Designing an antibody against the MTH538 TIR-like domain

How can a binder cover greasy side chains when acids and bases lie among them? That is the problem posed by this site on the MTH538 TIR-like domain from Flavobacteriales, where isoleucines and a leucine share the surface with lysines and glutamates. The binder is an antibody Fv with heavy (HC) and light (LC) chains, numbered sequentially along each chain. Every structure and binding effect here comes from computation, not measurement.

Target: MKYFVCYTIRDKEITFSLLQHYANFLKISGDVYIDLINNNSLDKQKRVFQELDQCDVLIIIETKNVYNSKWVELEINRALELKKEIVKISVKSILEKISNSNTFC

Starting design: VH: EVQLVESGGGLVQPGGSLRLSCAASGFDIEDIWIHWVRQAPGKGLEWVASIEADSDLEYYADSVKGRFTISADTSKNTAYLQMNSLRAEDTAVYYCAREAETGVYNKFGTLDYWGQGTLVTVSS VL: DIQMTQSPSSLSASVGDRVTITCRASQSGVKLVAWYQQKPGKAPKLLIYSTDNLQSGVPSRFSGSRSGTDFTLTISSLQPEDFATYYCQQVSPKPWTFGQGTKVEIK

Folding the sequences together gives this model.
């Protein structure tokens, strides 16, 4: 299972820490692509679309401005065109999942 | 069984206010987008407003922005549309509808269950 | 803004006829549509999702297709119960835009 995580950093609740903890949770069940974590700078559009084209599931973190982002709109429209599974999740739900999976490492 | 039941429609004068209710059963409205879609007499469908309570997101059509407020009371599993500063062009049957659950054969963005509608008439 | 333009606005046809309704997107960004049927005095009912997938319980005489920015609903053999108005809807998350409708009348 390969996950592509779609989000906007325009919303303050989207932090590197949140994305890293969520990635760690998802890695229990599959491979994860999160552009902010997997790239020190904005990656070229080719890399992002290559990863999106190869994913099984697009995950949208629904925050106030996520659907106002032109880049997010391109990712969603590409996923729709390729008939990818799309999952919507709130920051509240992510925090609940992270809290329940306690990290004792 | 999924059901949506609208209530609160009626006759109101221009400039007046009305609150519509959308009582949901068979699913939790906290987890699902709820939409209000209206239909003026003899006219087509027009999207009005949407809410997703879990993410605290609300969207409005330009024609109602600043006058209408969508809300949800998850403890009552009910969505609301507060309509203020009503105009004659707001006269319509108002439907609430839910968006299809994600992960079910890519029904993304579709409205799979609708209520029966409630009539709002704005007239002098 | 993306607009969905349906054609024709109304039509009259005989039982058994093949009926085609077109929904045209104003921009090429629209990839998928849904189709709804509305009978007089009733709420709309989902017929087709993701352009060409039949909703459960919908008769197989209904079908959907796409060519570029044109999306088509086809009724292969019109039945008396198909008297209704049909709406297309853009599937993108915003805006939730409907076509203006096509009224189908049985002769």
């Amino acid at each position: 299972m390969k996950y592509f995580v779609c989000y906007t950093i325009r919303d303050k609740e989207i932090t590197f820490s949140l994305l890293q903890h969520y990635a760690n949770f998802l890695k229990i069940s599959g491979d994860v692509y999160i552009d902010l974590i997997n790239n020190n700078s904005l990656d070229k559009q080719k890399r992002v679309f290559q990863e999106l084209d190869q994913c099984d599931v697009l995950i949208i973190i629904e925050t106030k401005n996520v659907y106002n982002s032109k880049w997010v709109e391109l990712e969603i429209n590409r996923a729709l065109e390729l008939k990818k599974e799309i999952v919507k999740i709130s920051v509240k739900s992510i925090l609940e999942k992270i809290s329940n999976s306690n990290t004792f490492c | 069984e999924v059901q949506l039941v609208e209530s609160g429609g009626g006759l109101v004068q221009p400039g007046g206010s009305l609150r519509l209710s959308c009582a949901a059963s068979g699913f939790d409205i906290e987890d699902i987008w709820i939409h209000w879609v209206r239909q003026a007499p003899g006219k087509g469908l027009e999207w009005v407003a949407s809410i997703e309570a879990d993410s605290d997101l609300e969207y409005y059509a330009d024609s109602v922005k600043g006058r209408f407020t969508i809300s949800a009371d998850t403890s009552k599993n009910t969505a609301y549309l507060q309509m203020n500063s009503l105009r004659a062009e707001d006269t319509a049957v108002y439907y609430c509808a839910r968006e299809a659950e994600t992960g079910v054969y890519n029904k993304f963005g579709t409205l799979d269950y609708w209520g029966q509608g409630t009539l709002v008439t704005v007239s002098s | 803004d993306i607009q969905m333009t349906q054609s024709p606005s109304s039509l009259s046809a005989s039982v058994g006829d093949r009926v085609t309704i077109t929904c045209r997107a104003s921009q090429s960004g629209v990839k998928l549509v849904a189709w709804y049927q509305q009978k007089p005095g009733k709420a709309p009912k989902l017929l087709i999702y993701s352009t060409d997938n039949l909703q459960s319980g919908v008769p197989s005489r209904f079908s959907g297709s796409r060519s570029g920015t044109d999306f088509t609903l086809t009724i292969s053999s019109l039945q008396p119960e198909d008297f209704a108005t049909y709406y297309c809807q853009q599937v993108s998350p915003k805006p939730w835009t409907f076509g203006q409708g096509t009224k189908v009348e049985i002769k």

At the start, HC F108 lies against target I60, I76, L80, I86 and K88. HC W33, L57 and Y59 cover the target from E62 to Y67, while HC E30 and E99 form salt bridges with target K92 and K88. Each variant is built on and compared with the incumbent, the best design so far, and its edits are kept only if it takes over.

What happens with HC T102->I + HC F108->L?

Result: The variant is predicted to bind worse. HC T102 only grazes target I86, V87 and K88, whereas HC F108 covers the hydrophobic patch. Leucine may be too small to replace the ring, but the variant has no reliable pose, and neither edit is tested alone.

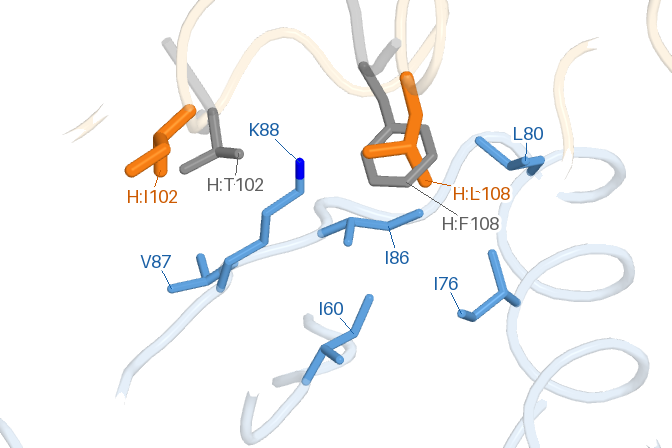
HC F108->L and HC T102->I by target I60, I76, L80, I86, V87 and K88, with old side chains gray, new ones orange and target residues blue. Here and below, any dashes link polar atoms that lie close in one sampled model; some don't hold up in repeat predictions, and the text doesn't count them.

How does HC Y59->H + HC F108->I fare?

Result: Predicted binding is far worse, and no dependable pose emerges. In the incumbent, HC Y59 rests on target Y67. Histidine is smaller and more polar, and isoleucine lacks the flat face of HC F108, so packing may suffer in both places.

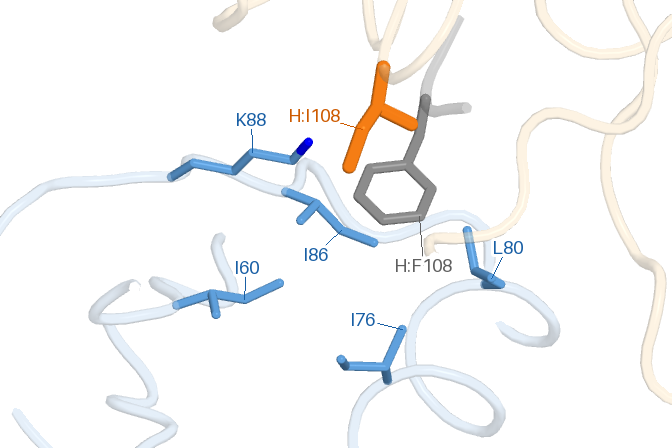
HC F108->I with target I60, I76, L80, I86 and K88.

What about HC N106->Y + LC P93->T?

Result: This pair is predicted to bind worse. HC N106 hydrogen-bonds to the backbone of target K84, and LC P93 sits against target Y67 and I76. A bulky ring could disrupt that bond, and removing proline could loosen the loop, though the new pose is too uncertain to tell.

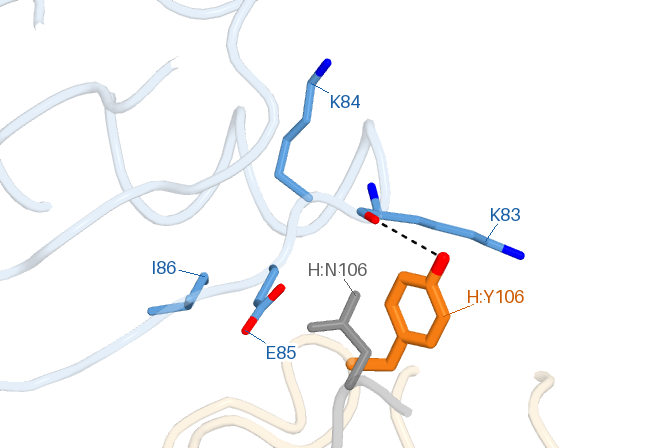
HC N106->Y near target K83, K84, E85 and I86.

What is the effect of HC D54->Y + LC S92->D?

Result: The variant is expected to bind far worse, and it cannot be placed with confidence. HC D54 hydrogen-bonds to target S90 and S93, an arrangement tyrosine is unlikely to reproduce. LC S92 only brushes target N77, but adding a charge there may also carry a cost.

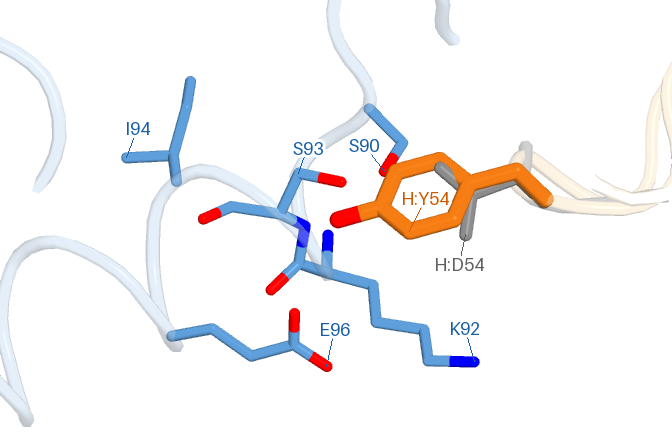
HC D54->Y, laid onto the earlier design's pose, with target S90, K92, S93, I94 and E96.

Where does HC G103->R + LC S92->A lead?

Result: It is predicted to bind worse. HC G103 skims target E85 and I86, and LC S92 skims target N77. Arginine might crowd the target strand, while alanine gives up a hydroxyl. Without a trustworthy pose, these remain guesses.

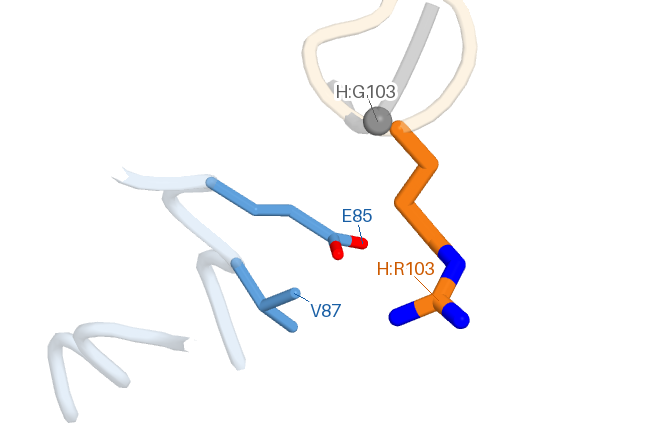
HC G103->R beside target E85 and V87.

How does HC T102->S + LC K31->P compare?

Result: The variant is predicted to bind better and becomes the incumbent. HC S102 touches the target as lightly as threonine does. LC K31 lies against target E81, whereas proline reaches N77, L80 and E81, suggesting that a compact ring suits this helix face. LC P93 also shifts from target Y67 and I76 to E73, and LC K94 loses its hydrogen bond to target N68. The gain belongs to the pair.

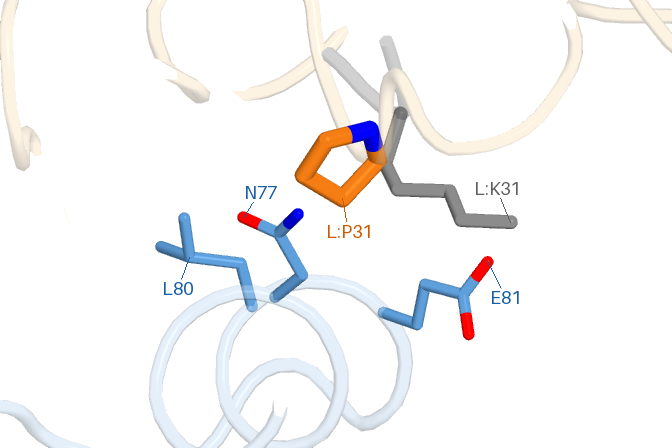
LC K31->P with target N77, L80 and E81.

What follows from HC D54->E + LC G29->N?

Result: Predicted binding is better, and both edits are kept. In the outgoing incumbent, HC D54 hydrogen-bonds to target S90 and forms a salt bridge with K92. The longer glutamate gives up that bridge but bonds to S90 and S93 and rests against S90, perhaps a more comfortable reach. LC N29 retains glycine's backbone hydrogen bond to target N77.

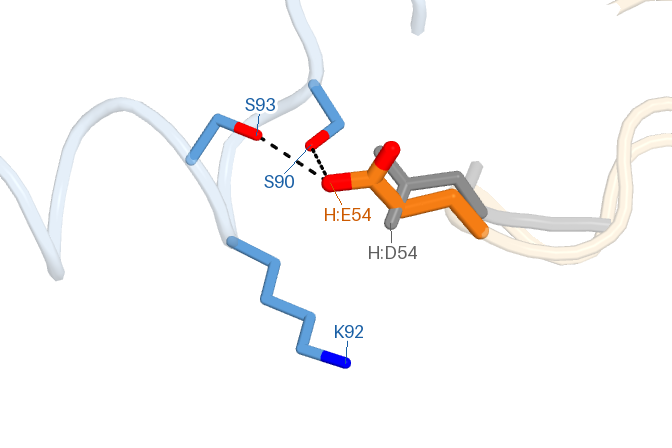
HC D54->E near target S90, K92 and S93.

What does LC N29->F do?

Result: It is predicted to bind worse. The ring leans on target N77, but the backbone hydrogen bond disappears. So do the bond from LC S50 to target K83 and the salt bridge from LC R66 to target E81. New contacts form with target E62, Y67 and N68, yet they apparently fail to repay the lost polar ones.

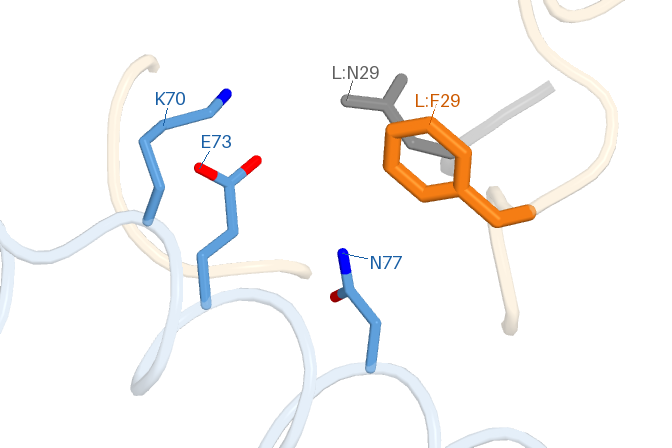
LC N29->F with target K70, E73 and N77.

And HC E99->Y + HC N106->G?

Result: The variant is predicted to bind far worse, with no credible pose. Tyrosine cannot replace the salt bridge from HC E99 to target K88. Glycine removes the amide of HC N106, which in the incumbent hydrogen-bonds to the backbone of target K83 and K84. Either loss could matter.

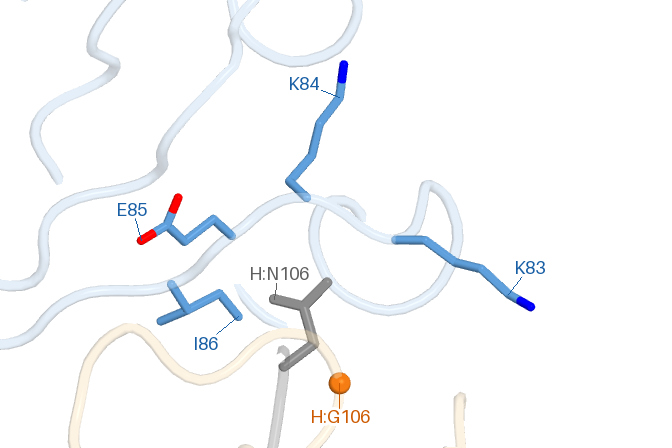
HC N106->G near target K83, K84, E85 and I86.

How about HC S102->R + HC G103->N?

Result: Binding is predicted to be worse. HC R102 lies against target K88, as serine now does, but brings a positive charge to a lysine. HC G103 makes a backbone-to-backbone hydrogen bond with target I86, while asparagine holds no lasting contact. Glycine's flexibility may be what permits that close approach.

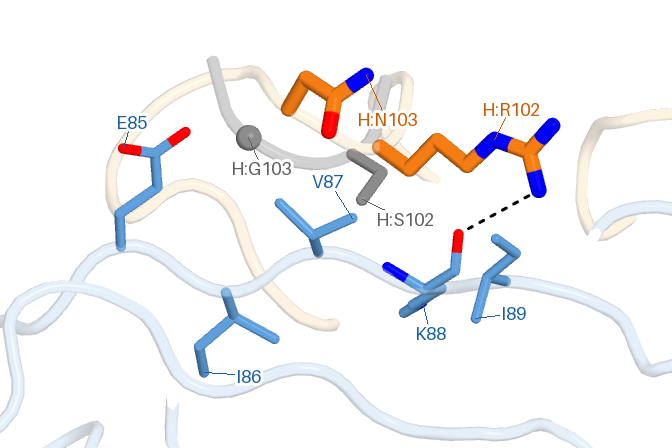
HC S102->R and HC G103->N along the target from E85 to I89.

What comes of LC P31->M + LC N53->E?

Result: This variant is expected to bind far worse, and its pose is unresolved. Flexible methionine may not match the fit of LC P31 against target N77, L80 and E81. LC N53 just reaches target K83, so glutamate looks like a natural partner, but any benefit fails to show in this pairing.

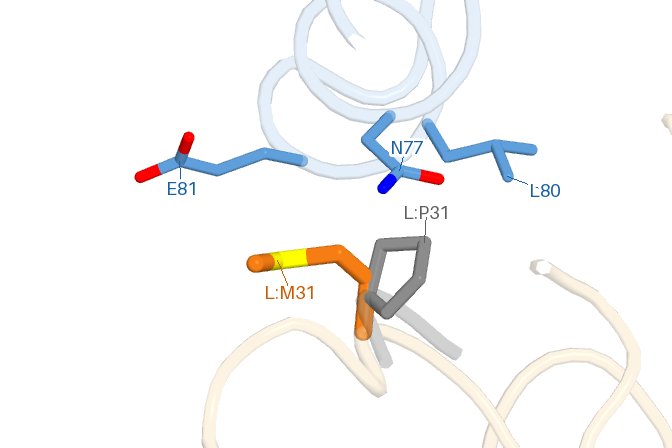
LC P31->M with target N77, L80 and E81.

What happens with HC E54->Y + HC F108->I?

Result: Predicted binding is far worse, again without a reliable pose. The edits remove the carboxylate that bonds to target S90 and S93 and the ring that covers the hydrophobic patch. Each has appeared in another poor variant, which casts suspicion on both without isolating either.

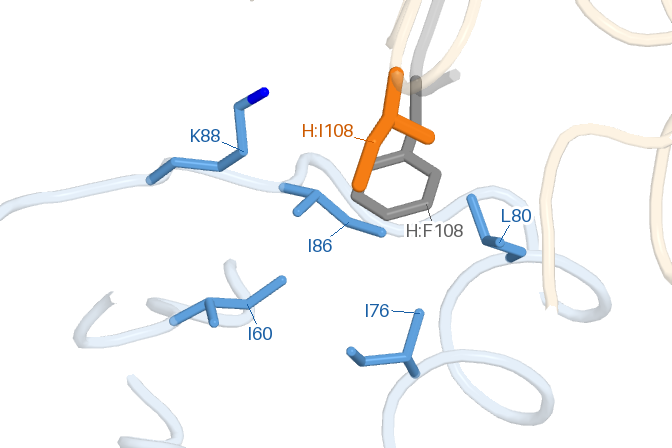
HC F108->I among target I60, I76, L80, I86 and K88.

How does HC D31->T + LC W96->F fare?

Result: It is predicted to bind better and takes over as incumbent. Neither position touches the target steadily, before or after, and the only new feature is an unfavorable approach of HC E54 to target E96. The contacts do not explain the gain.

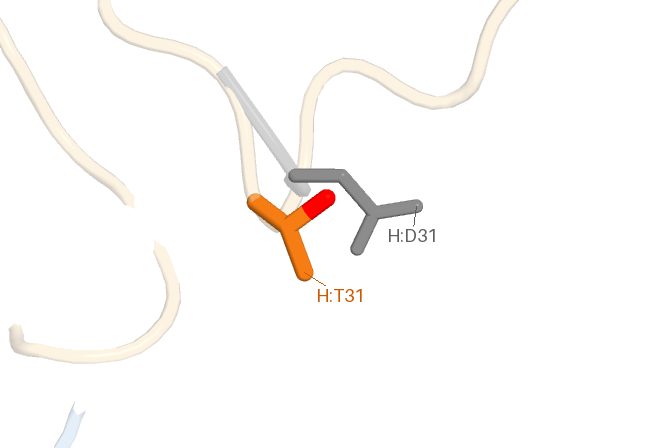
HC D31->T, with no target residue close enough to draw.

What is the effect of HC N106->V?

Result: The variant is predicted to bind worse. Valine nestles against target E85 and I86 but cannot make asparagine's hydrogen bond to the backbone of target K84. Together with the tyrosine and glycine variants, this suggests that a small amide suits the position.

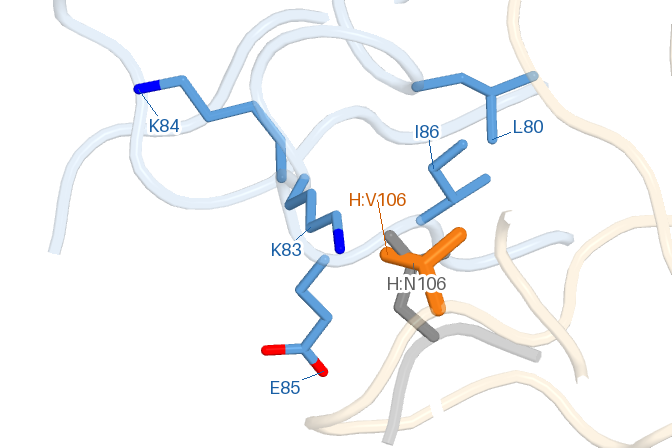
HC N106->V with target L80, K83, K84, E85 and I86.

What does HC E52->S do?

Result: It is predicted to bind better, and the edit stays. HC E52 holds a negative charge close to target E62, whereas neutral serine hardly touches it. HC S55 now hydrogen-bonds to E62, and HC E54 no longer crowds target E96. Relief of charge repulsion is the likely reason.

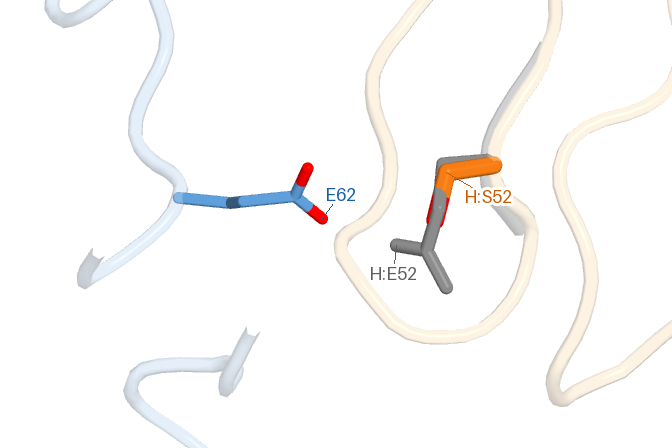
HC E52->S beside target E62.

This incumbent is the best design overall, predicted to bind far better than the start and with a confidently modelled interface. It carries HC D31->T, E52->S, D54->E and T102->S, together with LC G29->N, K31->P and W96->F.

Final design: VH: EVQLVESGGGLVQPGGSLRLSCAASGFDIETIWIHWVRQAPGKGLEWVASISAESDLEYYADSVKGRFTISADTSKNTAYLQMNSLRAEDTAVYYCAREAESGVYNKFGTLDYWGQGTLVTVSS VL: DIQMTQSPSSLSASVGDRVTITCRASQSNVPLVAWYQQKPGKAPKLLIYSTDNLQSGVPSRFSGSRSGTDFTLTISSLQPEDFATYYCQQVSPKPFTFGQGTKVEIK

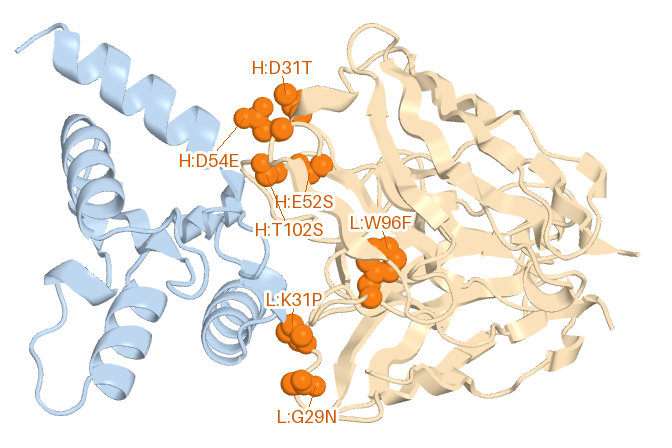
The whole final complex, with the target pale blue, the binder pale orange and side chains that differ from the start as orange spheres.

What does this target want? The predictions favor phenylalanine at HC 108 over target I60, I76, L80 and I86, with HC E99 paired to target K88, although neither position is varied alone. Compact LC P31 and LC L32 cover target L80, and HC L57 and Y59 cover the stretch from target E62 to Y67.

Around that packing, the predictions favor well-placed polar groups: glutamate at HC 54 for target S90 and S93, asparagine at LC 29 for target E73 and N77, and neutral serine at HC 52, with HC W33 and S55 bonding to target E62. LC D52 and N53 meet target K83. Asparagine is preferred at HC 106, even though the final model shows it simply lying against target I86, and small residues appear to suit HC 102 and 103.

The predictions argue against an acid at HC 52, against hydrophobic replacements at LC 29 or HC 106, and, less directly, against aliphatic side chains at HC 108 or tyrosine at HC 54.